# Mutating a minibinder against a nucleotidyl transferase domain protein

The starting design was a 68-residue minibinder whose second helix lay across a polymerase nucleotidyl transferase domain-containing protein from the TACK group of archaea. All structures and effects on binding were computed, and none has been tested by experiment.

Target sequence (possibly one domain of the protein): MSFPREDLAIEIQTWKLRELLKWRDYLEILVEAVKTVFGEGAEVYVFGSAVEGKLTVDSDVDIAIVLEGPPRAFWEKSRLLSRLWKVMEEKGVPWWYPFEIDLLTKEELSLLEGAKLVRVL

Starting binder: MSFKLQLELLRSSIKATKEAKKAGDEEAEYNALLTSIIRAIPIAMFLKRYKRDGMVGEDSEEINKVLQ

Co-folded model of the target and the binder:
Amino acid sequence: MSFPREDLAIEIQTWKLRELLKWRDYLEILVEAVKTVFGEGAEVYVFGSAVEGKLTVDSDVDIAIVLEGPPRAFWEKSRLLSRLWKVMEEKGVPWWYPFEIDLLTKEELSLLEGAKLVRVL
Amino acid sequence: MSFKLQLELLRSSIKATKEAKKAGDEEAEYNALLTSIIRAIPIAMFLKRYKRDGMVGEDSEEINKVLQ
């Protein structure tokens, strides 16, 4: 008979992958939240395993938000990201969702050369 | 999201797992353990992000205590 811990692991991994595969739906909410917090001039890119079709249970969904003058101080970036997450959560993104979000200049975006970038805003 | 509430829910299901084990109720123990892991993983994912981004909120002091 199967050991109960093996069944737990399968159920947990299945749940995690199902949530991760919803990333396009949650991304639509993220885009609207970015407009609310940063305004219409912000650009949003998705990159990494999500756009390459290589998601695993441990993957994050990688997001670059391009701003003309993003704050340089860590605590200012932290405050802006907290505001973004509050709006996203209010619109239905799970509070634990594994978006990995970077606030970048256009120059810093060029540091992602070689990565597949898909612009969504 | 209330981090304190999420932590309380996790602790409650862990307690239920221990009580079911003491009672010898294998089905209840399995279900409470599954619930506990489903509650713990989101907390861990949030804490990973919190450590990276240093987010601001009402629960910051409680979160920092857990991370210490």

Early in that helix, binder Tyr30, Leu33, Leu34 and Ile37 covered target Leu8 and Ile12. Its middle lay against target Trp15, Trp95 and Trp96, with binder Met1 and Gln6 also reaching Trp95. Farther along, binder Lys48 and Arg52 met acidic target residues, and the following loop rested near target Ser82.

Each step below mutated the parent, meaning the best design up to that point, and was compared with it.

## Step 1: R49W

R49W was predicted to impair binding severely. Binder Arg49 had packed against target Trp85 and hydrogen-bonded to the backbone of target Trp95, whereas the variant could not be placed reliably on the target. Tryptophan offers ample packing surface, but its rigid ring probably could not reproduce the reach of arginine's polar tip. The starting design remained the parent.

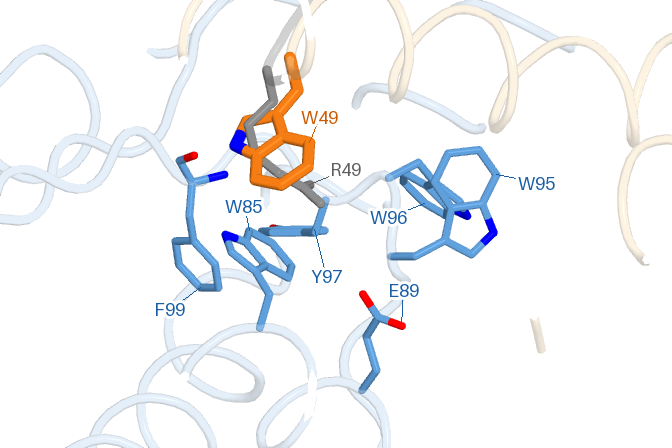
R49W near target Trp85 and Trp95, with the old side chain in gray, the new one in orange and target residues in blue. In every panel, a dashed line is a polar contact in that particular model; only those that persist from model to model count as bonds in the text.

## Step 2: Q6E, I38V and F46H

Introducing Q6E, I38V and F46H sharply decreased predicted affinity. Binder Gln6 and Phe46 had both leaned on target Trp95, while binder Ile38 only grazed target Trp15. No dependable pose emerged. Added charge and polarity beside the Trp95 ring may have been costly, but the three mutations could not be judged separately.

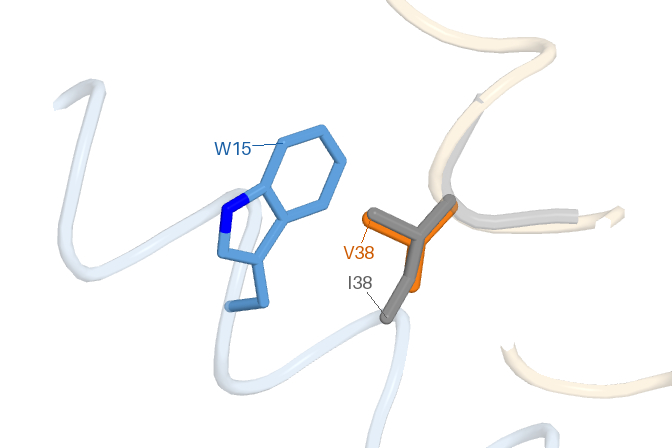
I38V beside target Trp15, with the variant superimposed on the parent's pose.

## Step 3: R49K

For R49K, the model expected binding to fall steeply. Lysine kept the positive charge, yet the binder lost its well-defined placement. Together with step 1, this suggested that position 49 depended on arginine's shape: a flat guanidinium group can rest against a ring such as target Trp85 while donating hydrogen bonds, which lysine's amine imitates poorly.

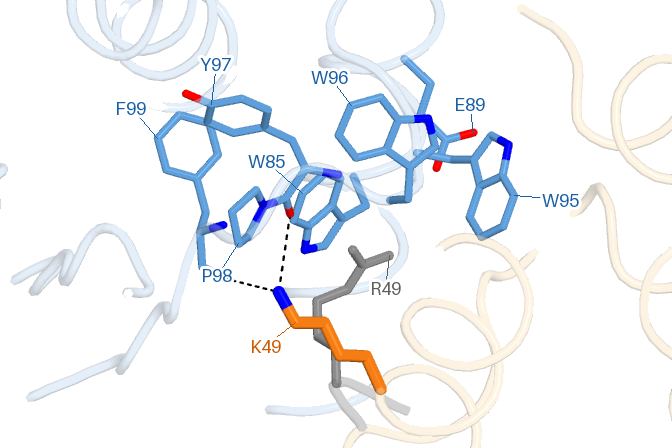
R49K among target Trp85, Glu89 and Trp95.

## Step 4: D53V, G54L and M55L

D53V, G54L and M55L together yielded a much looser predicted binder. Binder Asp53 had packed on target Leu81 and bonded through its backbone to target Ser78. Binder Gly54 had brushed target Phe74 and Ser78, and binder Met55 had covered target Ser82 and Trp85. The variant's position was uncertain. Aspartate and glycine suit turns at helix ends, so branched replacements may have distorted this one.

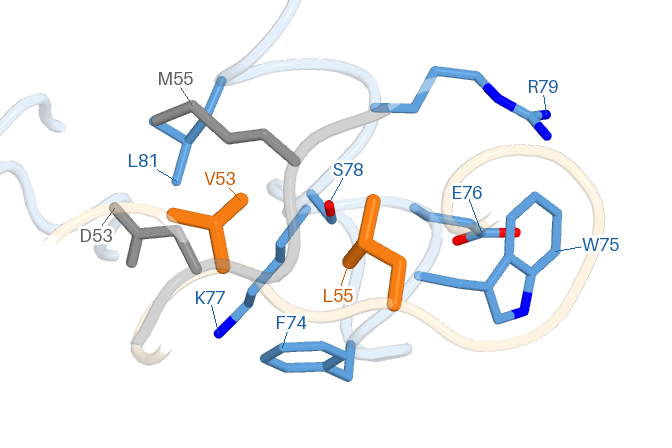
M55L and D53V near target Ser78 and Leu81, with the variant overlaid on the parent's pose.

## Step 5: M1L, R49Y and G54N

The modeled grip of the M1L, R49Y and G54N variant was far looser than the parent's. No trustworthy pose remained to show what became of binder Met1 against target Trp95, or of position 54 near target Phe74. Given steps 1 and 3, losing binder Arg49 could have been enough, although tyrosine was not tested alone.

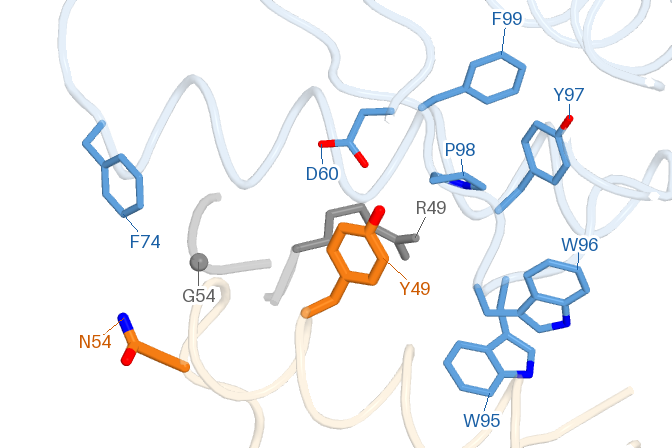
R49Y and G54N with target residues including Phe74, Trp95 and Trp96.

## Step 6: M1S, F46M and R49W

M1S, F46M and R49W amounted to a probable large impairment. All three original side chains had contacted target Trp95, and the variant had no reliable placement. Because R49W had been very damaging by itself, the result showed only that the other two mutations did not rescue it.

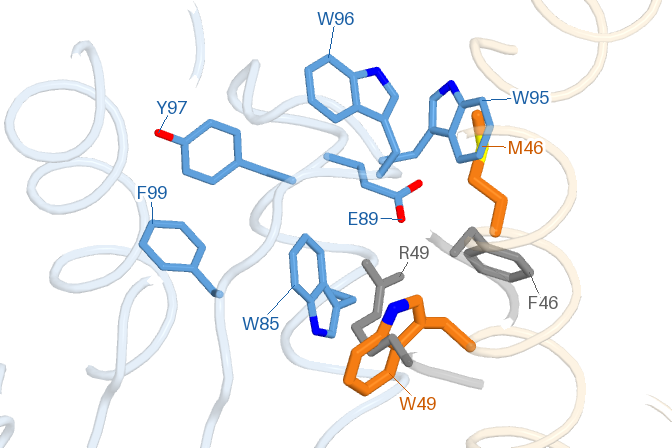
R49W and F46M near target Trp85 and Trp95, with the variant laid over the parent's pose.

## Step 7: R52Y

Introducing R52Y greatly lowered computed affinity. Binder Arg52 had packed along target Glu100, formed salt bridges with target Glu100 and Asp102, and hydrogen-bonded to the backbone of target Ile101. With tyrosine, the model found no convincing complex. A neutral ring with a single hydroxyl was presumably a poor partner for this acidic strand.

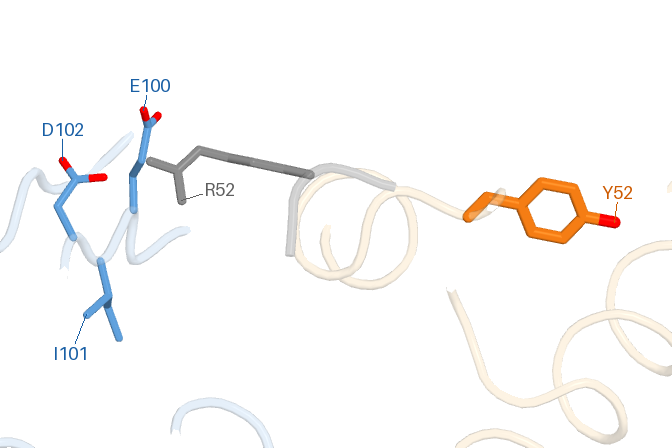
R52Y beside target Glu100, Ile101 and Asp102, with the variant placed in the parent's pose.

## Step 8: M1S, K48S and R49Q

For M1S, K48S and R49Q, binding was expected to drop heavily, and the pose became uncertain. Serine was too short to replace binder Met1 on target Trp95 and lacked the charge that paired binder Lys48 with target Asp60. Glutamine can donate hydrogen bonds but is shorter than arginine. Any of these changes might have contributed.

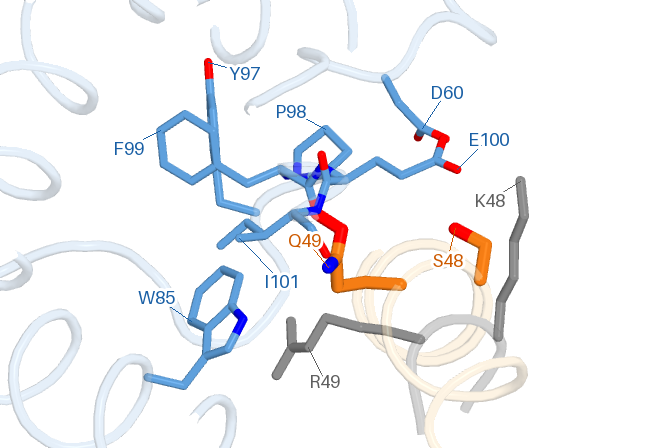
R49Q and K48S with target residues including Asp60, Trp85 and Tyr97.

## Step 9: D53S

D53S produced a looser predicted binder, though the loss was smaller than in the preceding steps. Serine kept no steady target contact, giving up both the packing on target Leu81 and the backbone hydrogen bond to target Ser78. Since serine has the same backbone atoms, binder Asp53 may have helped hold the end of the helix in position.

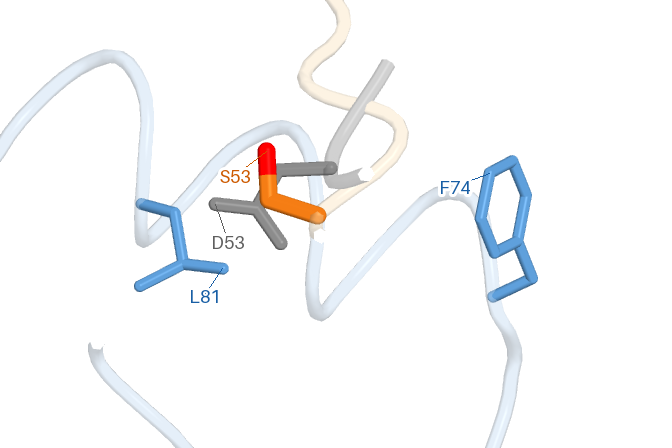
D53S near target Phe74 and Leu81.

## Step 10: Q6M

The Q6M variant's predicted hold on the target was much weaker. Binder Gln6 had packed against target Trp95 from the first helix, and methionine left the binder without a settled pose. The contacts did not explain this, since methionine usually packs well on aromatic rings.

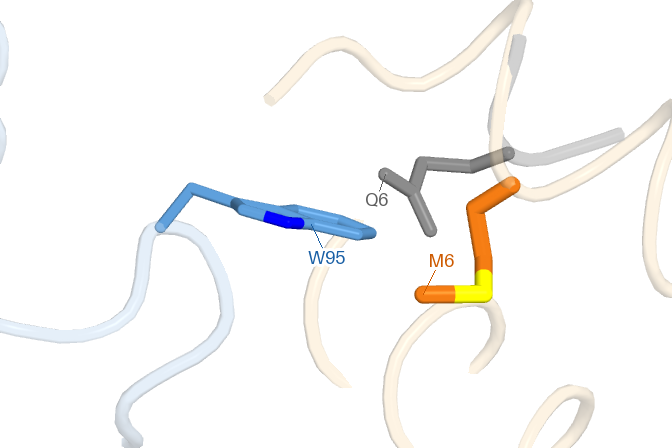
Q6M next to target Trp95.

## Step 11: R52V

R52V was a probable severe impairment, again without a credible pose. Short, nonpolar valine could not supply binder Arg52's bonds to target Glu100, Ile101 and Asp102. With both a large and a small neutral replacement faring badly, long reach combined with positive charge seemed the likely requirement.

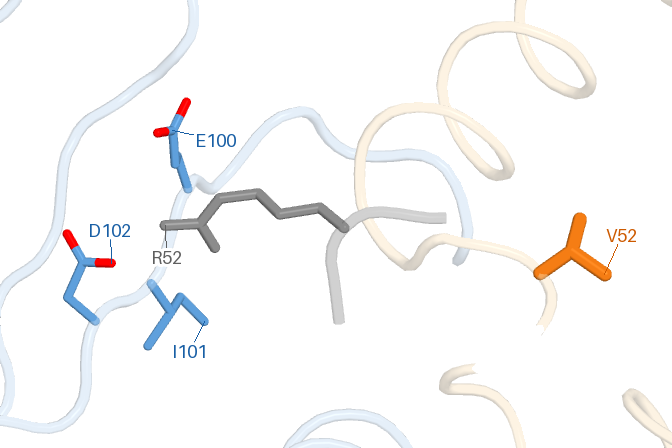
R52V by target Glu100, Ile101 and Asp102, with the variant superimposed on the parent's pose.

## Step 12: Y30E, L34A and I37L

Introducing Y30E, L34A and I37L left predicted affinity about the same. Binder Tyr30 had packed on target Leu8 and hydrogen-bonded to target Glu11, whereas glutamate merely skimmed target Ser2 and Phe3. Binder Ala34 still touched Leu8, and binder Leu37 reached Leu8 as well as target Ile12, perhaps offsetting the loss. Elsewhere, binder Met55 left target Trp85. The starting design stayed the parent.

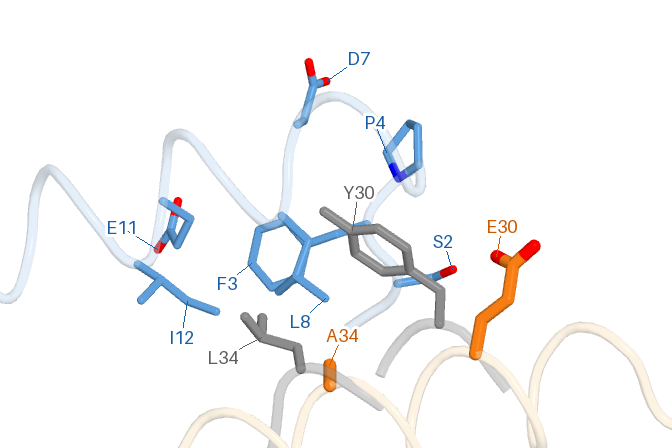
Y30E and L34A near target Phe3, Leu8, Glu11 and Ile12.

## Step 13: M1N

For M1N, the model expected binding to fall. Binder Met1 had rested on target Trp95 and made a backbone hydrogen bond to target Glu89, but asparagine held no lasting contact. The long, nonpolar methionine had probably tethered an otherwise mobile chain end to the ring.

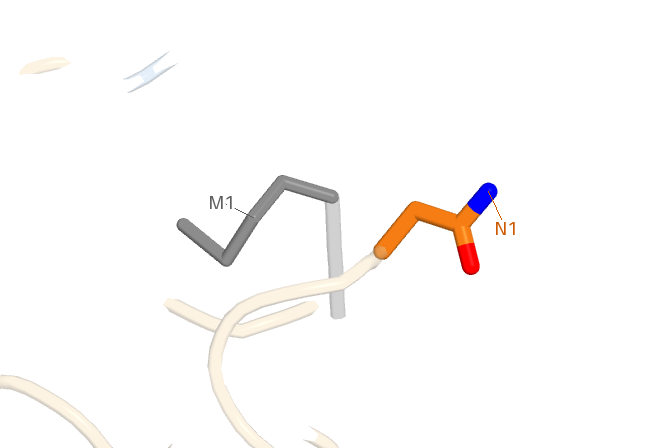
M1N, with the parent overlaid on the new pose and no target residue close enough to be drawn.

## Step 14: L5K, I41T and M55F

L5K, I41T and M55F yielded a tighter predicted binder, which became the parent. Binder position 5 had no steady target contact before or after. Binder Thr41 preserved isoleucine's packing on target Trp15 and Lys16, while binder Phe55 only grazed target Ser78 and Ser82, a lighter contact than methionine's.

The added packing lay elsewhere, with binder Tyr30 on target Glu11 and binder Leu34 on target Ile12. The helix may have settled differently, but no single mutation could be credited.

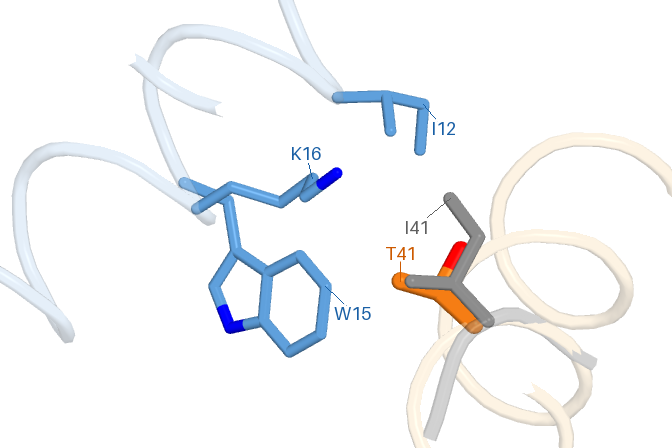
I41T among target Ile12, Trp15 and Lys16.

## Step 15: V56P

The V56P variant's modeled grip was looser than the new parent's. Proline still packed on target Ser78 and Arg79 but lost binder Val56's backbone hydrogen bond to target Ser82, plausibly because proline has no amide hydrogen and restricts the loop. The packing gained in step 14 also disappeared, as did that of binder Glu29 on target Phe3. Valine was retained.

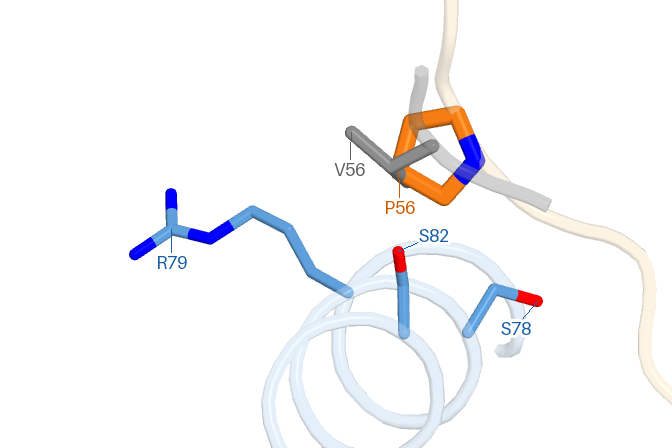
V56P beside target Ser78, Arg79 and Ser82.

## Step 16: L33E, K48N and R52Q

L33E, K48N and R52Q made for a probable large impairment. Binder Glu33 traded leucine's packing on target Phe3 and Leu8 for a salt bridge with target Arg5. Binder Asn48 and Gln52 made no stable contacts, so the salt bridges to target Asp60, Glu100 and Asp102 were gone.

Binder Thr41 gained target Ile12, but binder Glu29 left Phe3, and binder Tyr30 lost Leu8 and its hydrogen bond to target Glu11. Steps 7 and 11 made the loss of Arg52 a likely contributor, even though that arginine had sat near the like charge of target Lys77. The parent was unchanged.

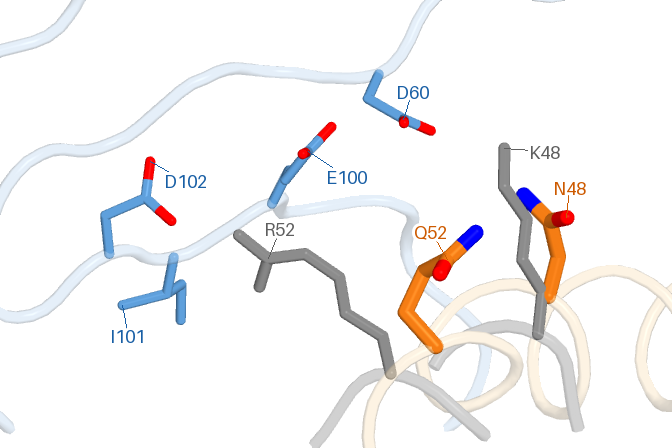
R52Q and K48N near target Asp60, Glu100, Ile101 and Asp102.

## Step 17: P42M

Introducing P42M increased predicted affinity, and the mutation was kept. Methionine packed against the same target residues as proline, Trp15, Trp95 and Trp96, while binder Val56 lost its contact with target Ser78. The gain therefore may have come from a closer fit of the flexible, sulfur-containing side chain among the rings, or from restoring a backbone hydrogen bond within the helix.

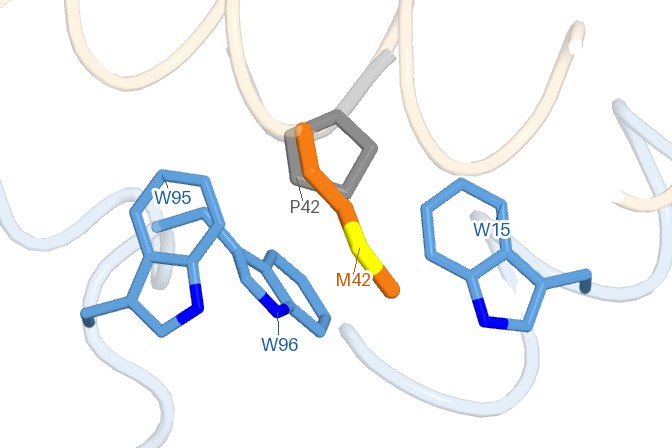
P42M among target Trp15, Trp95 and Trp96.

## The resulting design

The best design came from step 17 and carried L5K, I41T, P42M and M55F. It was predicted to bind far better than the starting design, with a confidently modeled interface.

Final binder: MSFKKQLELLRSSIKATKEAKKAGDEEAEYNALLTSIIRATMIAMFLKRYKRDGFVGEDSEEINKVLQ

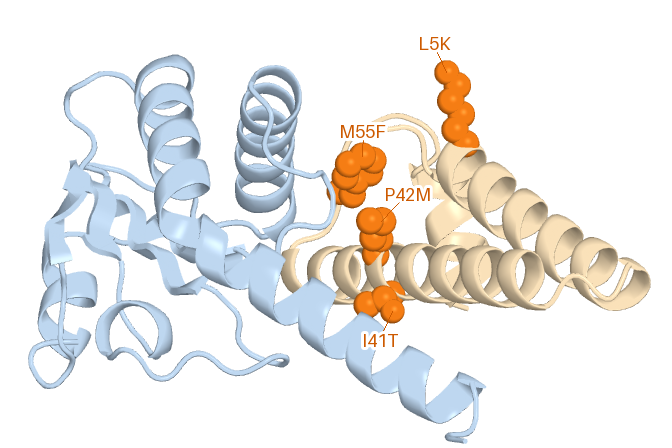
The final complex, with the target in pale blue, the binder in pale orange and the side chains that differ from the start as orange spheres.

## What the target wants from a binder

The predictions favored arginine at binder position 49, against target Trp85 and the Trp95 backbone, and at 52, facing target Glu100 and Asp102. Every variant lacking either fared far worse, even with lysine at 49. Binder Lys48 complemented target Asp60, but its contribution was never isolated.

Around the target's Trp15, Trp95 and Trp96, the models preferred methionine to proline at binder position 42 and to asparagine at 1, and glutamine to methionine at 6. Binder Met45 and Phe46 completed this largely nonpolar packing, though neither was tested alone. Near target Ser78 and Ser82, the predictions favored keeping binder Asp53 and Val56 with their backbone hydrogen bonds, and avoiding serine at 53 or proline at 56.

There was more apparent latitude at binder positions 30, 34 and 37, where a combined change that kept nonpolar cover on target Leu8 and Ile12 made little predicted difference. Binder Lys5, Thr41 and Phe55 were favored as a set, with their individual effects unresolved.